# Designing a nanobody against a Paenibacillus acyl carrier-related protein

An arginine sat at the edge of a hydrophobic patch, placing a positive charge beside leucine, valine and phenylalanine side chains. This mostly helical site belonged to the target, a peptide maturation system acyl carrier-related protein from Paenibacillus. All structures here were modeled, so every effect on binding is a prediction rather than a measurement.

Target sequence: MDLDQVREEINEIVFDVMGMDKNKLKDENYFYEDLLGEAMQFSPRDLLVLFVHIEERLQIQIPEADILNGCFNSLDRIHSTVCRIIQEKRIKELV

Starting nanobody: QVQLQESGGGLVQAGGSLRLSCAASGSTDGILYMGWYRQAPGKQRELLASISDGGNAIYADSVKDRFTISRDNAKNTVYLQINSLKPEDTAVYYCNSLVIVGPNHFERYWGQGTQVTVSS

In silico complex, binder last:
Amino acid sequence: MDLDQVREEINEIVFDVMGMDKNKLKDENYFYEDLLGEAMQFSPRDLLVLFVHIEERLQIQIPEADILNGCFNSLDRIHSTVCRIIQEKRIKELV
Amino acid sequence: QVQLQESGGGLVQAGGSLRLSCAASGSTDGILYMGWYRQAPGKQRELLASISDGGNAIYADSVKDRFTISRDNAKNTVYLQINSLKPEDTAVYYCNSLVIVGPNHFERYWGQGTQVTVSS
């Protein structure tokens, strides 16, 4: 998967799992918002469902250390973590 | 802490079937997903299937026509029916659970694994 497509794929997963408005998902003001906060209103269960679907659809495993370091705090943090993991996977394939 | 115990592995001929079981014990409150992974020698561990406490299942594309996951919440047990087995299905099969432990914090627990060997 191209890194340029990662944000769009994550937005599709969020839309599929949560039914969240695609215009909101593209809005930079919501990209940095706390997912559990008033603007986004995800529940802890919603975050776990999202986690499972991200790992399945992108064929990645998110390290526990990234979760502990706030990977699921915002869409921004999810995006940066997923991009890093995909890029690391590509580097290992070239070695 | 959650403990997972797999069973049902073994040696089977190509084209055959096995049913794997995984029982969870310990602090089983809050287990939302249980699932199955496998790892062949020299390969990364790969997701096969996962099922929520509500019965919603997710399958890897490579196995969705041959594998079926099911769950008995009363027994905290997940099952994987694996059909039409091929030699390339030979691997250690691991049970996995996912538990919410905080607002945005999940813990993942693994079993010890059960060997499945498919002979040609």

Numbering runs sequentially along each chain, without an antibody scheme. The binder's CDR1 and CDR3 loops covered the patch around target Leu48, while CDR2 reached target Arg45. Each variant introduced mutations into the running best binder, initially the starting nanobody.

## 1. Asp53Glu + Ile100Leu

Binder Asp53 in CDR2 formed a salt bridge with target Arg45, and binder Ile100 in CDR3 rested against target Pro44, Arg45 and Leu48. The variant scored far below the start and had no reliable pose. Both mutations preserved chemical character, suggesting that side-chain length or branching mattered at one or both positions.

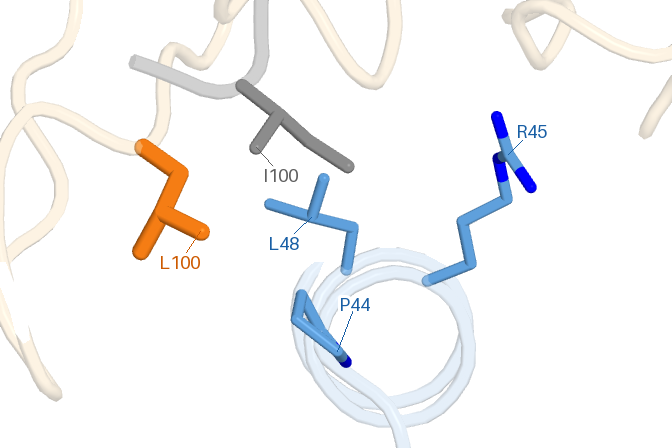
Ile100Leu is shown with the old side chain in gray, the new one in orange, and target Pro44, Arg45 and Leu48 in blue. Only one of the repeated predictions is pictured each time, with dashes for its possible hydrogen bonds; some don't hold up in repeat predictions, and the text doesn't count them.

## 2. Phe106Tyr + Arg108Pro

In CDR3, binder Phe106 nestled among target Leu47, Leu48, Phe51, Ile67 and Phe72, while binder Arg108 touched target Phe51 and paired with target Glu55. The mutations were predicted to weaken binding greatly, and the binder's placement became uncertain. Burying a hydroxyl, losing the salt bridge or constraining the backbone with proline could each have contributed.

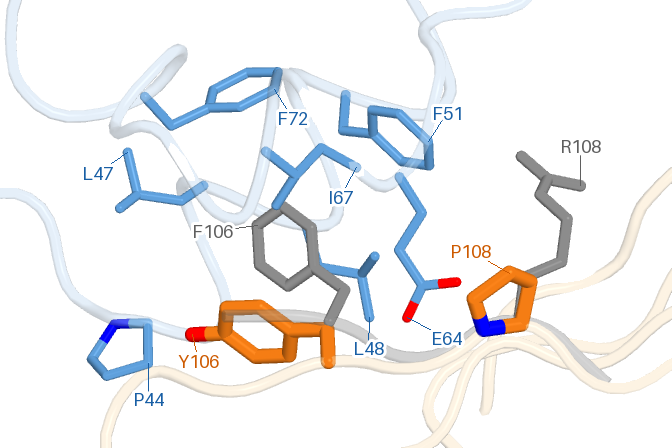
Phe106Tyr + Arg108Pro is overlaid on the earlier pose, near target residues including Leu48, Phe51 and Phe72.

## 3. Asp53Asn + Gly102Ile

Binder Asp53 balanced the charge of target Arg45, and binder Gly102 in CDR3 grazed target Pro44. This pair was expected to hurt badly. No dependable complex emerged, perhaps because neutral asparagine cannot form a salt bridge, or because the loop needed glycine's flexibility.

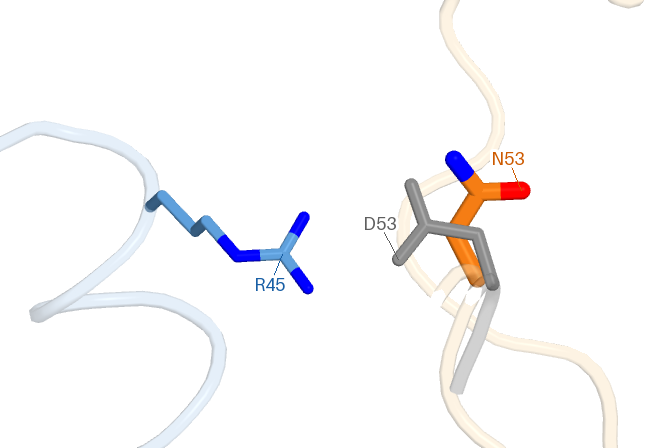
Asp53Asn is superimposed on the earlier pose beside target Arg45.

## 4. Asn104Asp

Binder Asn104 in CDR3 lay against target Leu36 and hydrogen-bonded to target Asn73. This single mutation scored far below the running best, leaving the pose unresolved. Aspartate is similar in shape, so its charge or its inability to donate a side-chain hydrogen bond probably suited these target loops poorly.

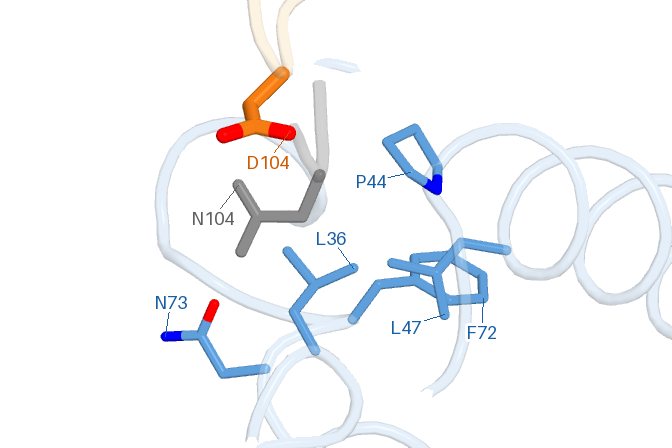
Asn104Asp is placed on the earlier pose among target residues including Leu36, Phe72 and Asn73.

## 5. Gly55Leu

Binder Gly55 in CDR2 had no consistent contact with the target. Replacing it left predicted binding essentially unchanged, and the running best stayed as it was. Leucine found no steady partner either, so the position apparently had room to spare.

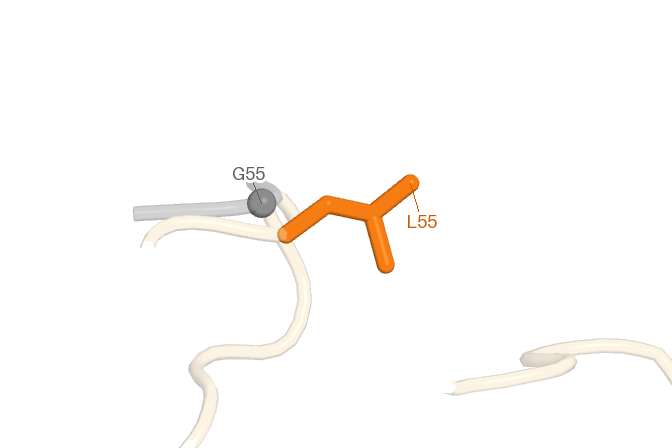
Gly55Leu is shown with no target residue close enough to draw.

## 6. Tyr33Ser

Binder Tyr33 in CDR1 covered target Leu48, Val49 and Val52. Serine was predicted to weaken binding sharply, and no trustworthy pose remained. It retained a hydroxyl but lacked the ring, which had probably shielded this hydrophobic helix face from water.

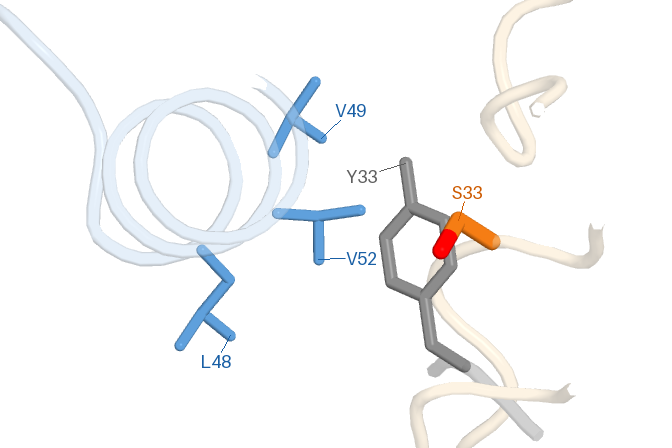
Tyr33Ser appears opposite target Leu48, Val49 and Val52.

## 7. Pro103Asn + Phe106Tyr

Binder Pro103 in CDR3 brushed target Leu36, Pro44 and Leu47, while binder Phe106 occupied the pocket between target Leu47 and Ile67. The variant scored far below the running best and could not be placed reliably. Tyrosine at binder position 106 had now appeared in two setbacks, but never alone, and losing proline's rigidity might also have mattered.

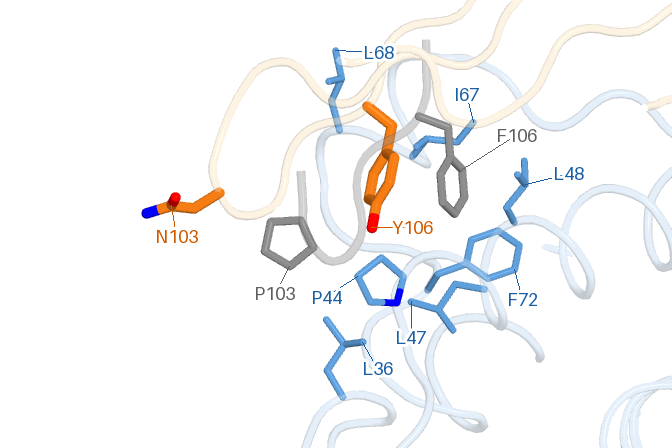
Pro103Asn + Phe106Tyr is drawn with target residues including Leu36, Pro44, Leu47 and Ile67.

## 8. Ser52Thr + Tyr59Ala

In CDR2, binder Ser52 and Tyr59 made only glancing contact with target Arg45 and Glu56, respectively. Together the mutations were expected to hurt severely, and the pose was uncertain. Such light contacts did not explain the loss, though either residue might have supported the loop's shape.

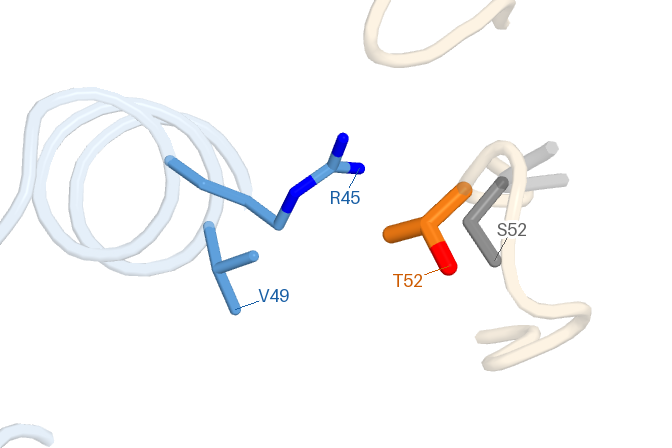
Ser52Thr is shown near target Arg45 and Val49.

## 9. Leu32Asp + Asn104Gly + Phe106Trp

Binder Leu32 in CDR1 leaned on target Arg45 and Leu48, binder Asn104 met target Leu36 and Asn73, and binder Phe106 sat in the hydrophobic pocket. The combination was predicted to strengthen binding greatly and became the running best.

Binder Asp32 formed a salt bridge with target Arg45 while still touching target Leu48. Binder Trp106 met the same pocket residues with a larger ring system, and binder Gly104 only skimmed the surface. Better charge pairing and fuller packing plausibly outweighed the lost hydrogen bond and a new like-charge approach between binder Asp61 and target Glu56. No single mutation could be credited.

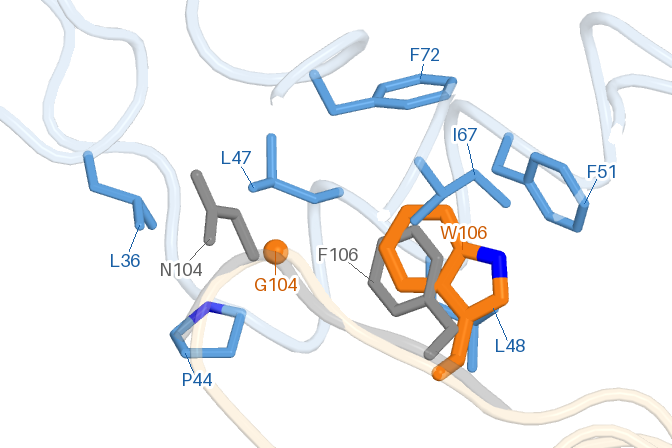
Asn104Gly + Phe106Trp appears among target residues including Leu36, Leu47, Phe51 and Phe72.

## 10. Tyr33Glu + Tyr59His

Binder Tyr33 now rested on target Leu48 and Val52, and binder Tyr59 just reached target Glu56. The variant scored far below the new running best, with no credible pose. Putting a charge against hydrophobic residues was a likely cost, consistent with variant 6, although the histidine's effect was not separated.

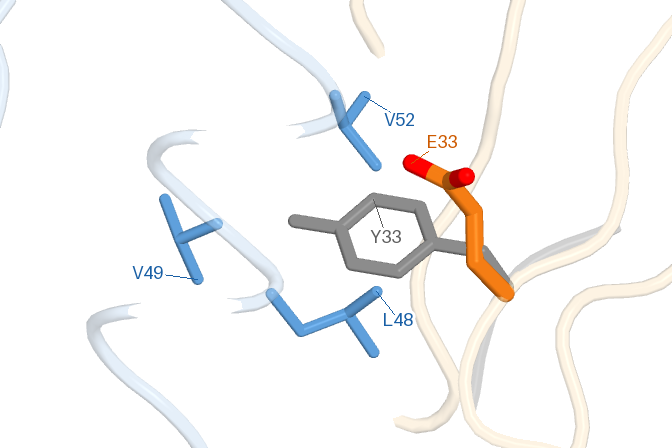
Tyr33Glu is overlaid on the earlier pose facing target Leu48, Val49 and Val52.

## 11. His105Ile

Binder His105 in CDR3 lay against target Leu68. Isoleucine was expected to help, and it was carried forward. It touched target Ile67 and Leu68 only lightly, so the contacts alone did not explain the gain. A nonpolar side chain may simply have suited those neighbors better.

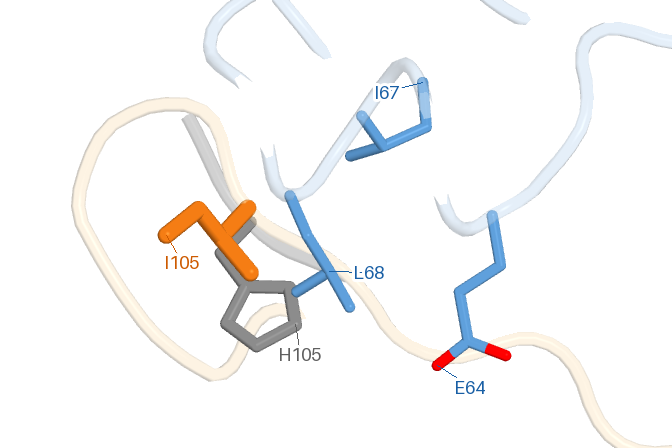
His105Ile is shown beside target Glu64, Ile67 and Leu68.

## 12. Gly55Leu + Gly104Tyr

Binder Gly55 had no steady partner, while binder Gly104 grazed target Leu36, Leu47, Ile67 and Phe72. The variant scored above the running best, and both mutations were kept.

Binder Tyr104 hydrogen-bonded to target Asp34 and pressed against target Asp34, Leu36 and Asn73. Nearby, binder Ile100 and Ile105 settled onto target Pro44 and Leu68, respectively, and binder Glu107 no longer sat close to the like charge of target Glu64. Binder Leu55 made no lasting contact and had been neutral alone, making tyrosine the likelier source of the gain.

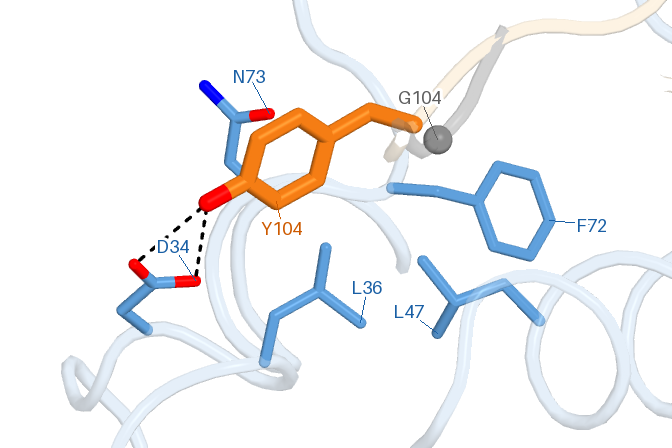
Gly104Tyr is drawn with target residues including Asp34, Leu36 and Asn73.

## 13. Asp53Asn + Ile58Pro + Tyr104Asn

Binder Asp53 paired with target Arg45, binder Ile58 in CDR2 contacted target Val52, His53 and Glu56, and binder Tyr104 reached target Asp34. These mutations were predicted to weaken binding substantially.

Binder Asn53 lost the salt bridge, and binder Pro58 retained only faint contacts. Binder Asn104 hydrogen-bonded to target Asn73 and the backbone of target Phe72, while binder Leu55 reached target Val49. The new contacts apparently could not make up for the combined losses.

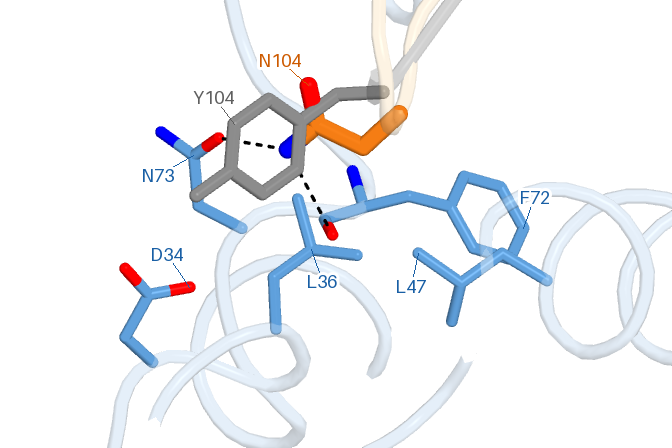
Tyr104Asn appears with target Asp34, Leu36, Leu47, Phe72 and Asn73.

## 14. Ser52Val + Gly102Gln

Binder Ser52 brushed target Arg45, and binder Gly102 brushed target Pro44. The pair scored far below the running best. Binder Val52 gained packing against target Arg45 and Val49, while binder Gln102 found no steady partner. However, binder Asp53 lost its salt bridge, and the binder's own framework Arg45 lost its backbone hydrogen bond to target Gln61. The interface seemed to have shifted at the expense of more useful interactions.

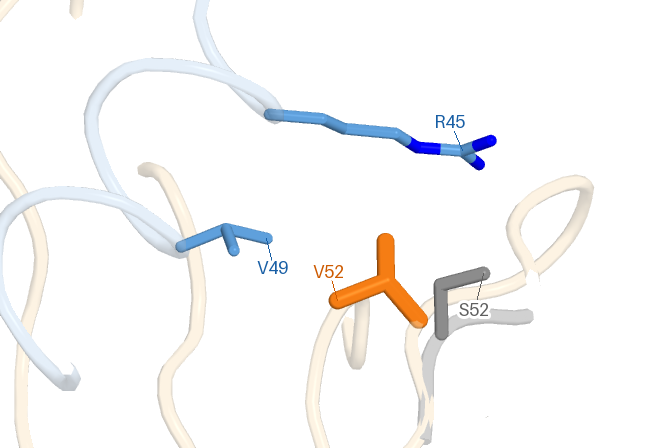
Ser52Val is shown near target Arg45 and Val49, with the old binder laid onto the new pose.

## 15. Trp106Thr

Binder Trp106 spanned target Leu47, Leu48, Phe51, Ile67 and Phe72. Threonine was expected to hurt greatly. It reached only target Leu48 and Phe51, binder Arg108 slipped off target Phe51, and binder Glu107 again approached target Glu64. This isolated mutation suggested that the pocket needed a large hydrophobic occupant.

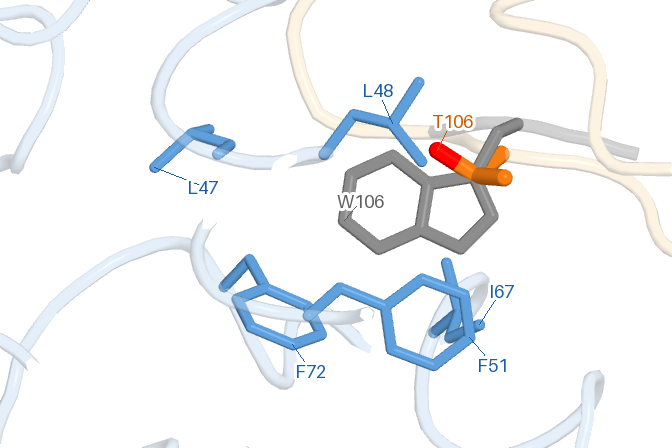
Trp106Thr is surrounded by target Leu47, Leu48, Phe51, Ile67 and Phe72.

## 16. Asp32Leu + Ile100Gln + Arg108Pro

Binder Asp32 and Arg108 formed salt bridges with target Arg45 and Glu55, respectively, while binder Ile100 covered target Pro44, Arg45 and Leu48. Scoring far below the running best, the variant had no well-defined pose. It removed both charged side chains and made a packing residue polar, any of which might have been costly.

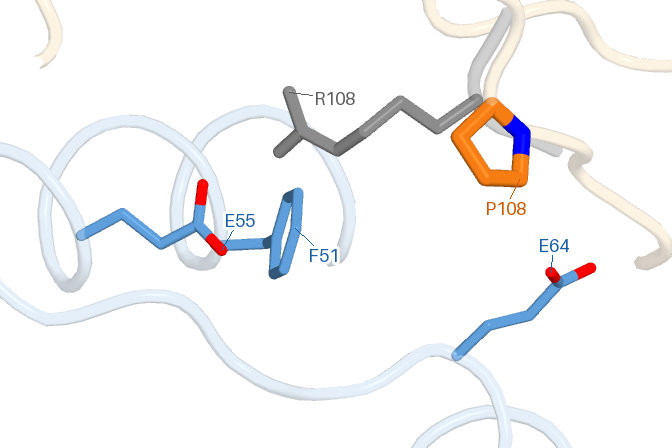
Arg108Pro is superimposed on the earlier pose near target Phe51, Glu55 and Glu64.

## 17. Asp32Val + Trp106Leu

Binder Asp32 engaged target Arg45 and Leu48, and binder Trp106 filled the pocket. Replacing both was predicted to weaken binding drastically, and no reliable complex resulted. Hydrophobicity alone seemed insufficient, since valine could not pair with arginine's charge and leucine offered less surface than tryptophan.

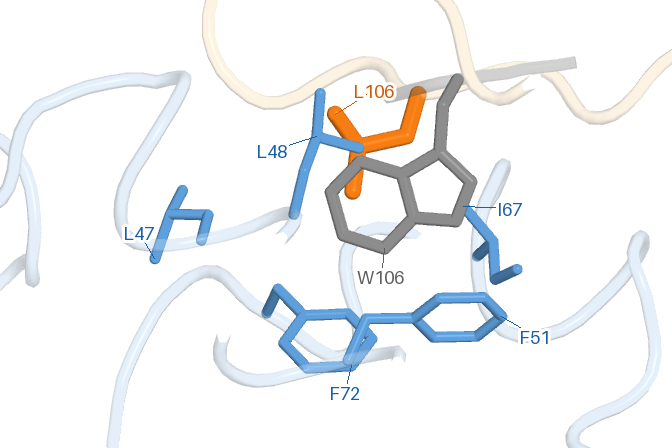
Trp106Leu is placed on the earlier pose among target Leu47, Leu48, Phe51, Ile67 and Phe72.

## 18. Tyr104Asn + Ile105His + Trp106Phe

Binder Tyr104 bonded to target Asp34, binder Ile105 lay on target Ile67 and Leu68, and binder Trp106 occupied the pocket. Restoring the starting residues was expected to hurt considerably.

Their original contacts returned, and binder His105 added a hydrogen bond to target Glu64, which also regained its like-charged neighbor, binder Glu107. Because binder Asp32 remained, the result implied that the CDR3 mutations had value as a group, probably through broader packing.

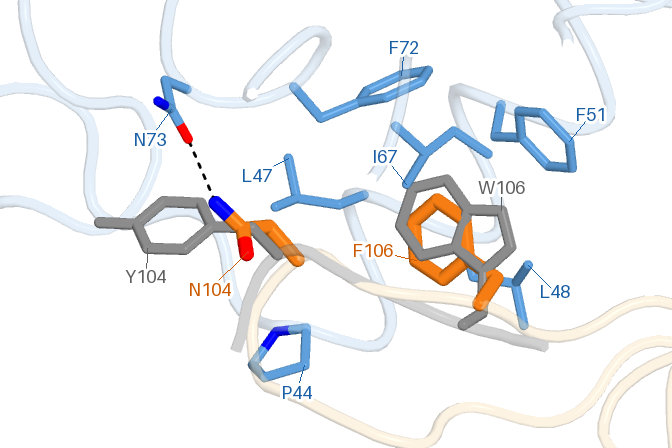
Tyr104Asn + Trp106Phe is drawn with target residues including Leu47, Phe51, Phe72 and Asn73.

## 19. Pro103Ile

Binder Pro103 made only slight contact with target Leu36, Pro44 and Leu47. The variant scored far below the running best. Isoleucine merely grazed target Leu36, while binder Ile100 and Tyr104 lost their packing against target Pro44 and Asp34, respectively. Proline probably held the loop in a shape that positioned its neighbors.

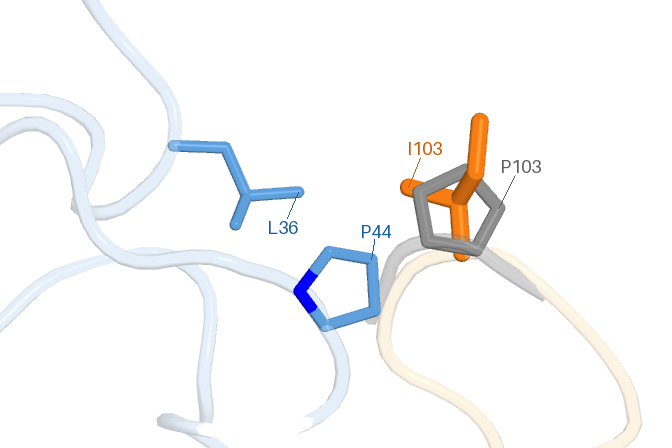
Pro103Ile appears beside target Leu36 and Pro44.

## The final design and what the predictions favored

Variant 12 was the overall best. It carried Leu32Asp + Gly55Leu + Asn104Tyr + His105Ile + Phe106Trp, scored far above the start and had a confidently modeled interface.

Final sequence: QVQLQESGGGLVQAGGSLRLSCAASGSTDGIDYMGWYRQAPGKQRELLASISDGLNAIYADSVKDRFTISRDNAKNTVYLQINSLKPEDTAVYYCNSLVIVGPYIWERYWGQGTQVTVSS

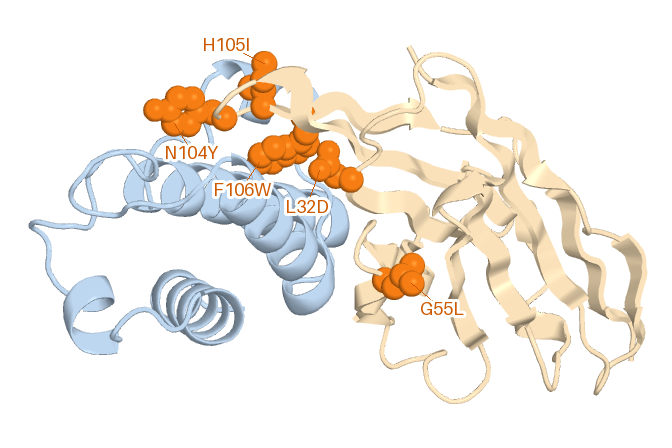
The final complex shows the target in pale blue and the binder in pale orange, with side chains that differ from the start as orange spheres.

The predictions favored a hydrophobic center, with a large aromatic at binder position 106, preferably tryptophan, and binder Tyr33 over target Leu48 and Val52. Binder Ile58, Leu98, Ile100 and Ile105 extended the nonpolar surface, while binder Tyr104 combined packing with a hydrogen bond to target Asp34.

Around that center they favored complementary charges, with binder Asp32 and Asp53 at target Arg45 and binder Arg108 at target Glu55, although none of these was mutated alone.

They argued against small polar residues at binder positions 33 and 106, aspartate at 104, and replacing binder Pro103. Binder Ser52, Tyr59 and Gly102 also seemed best left alone, on the weaker evidence of combined mutations, even though they hardly reached the target.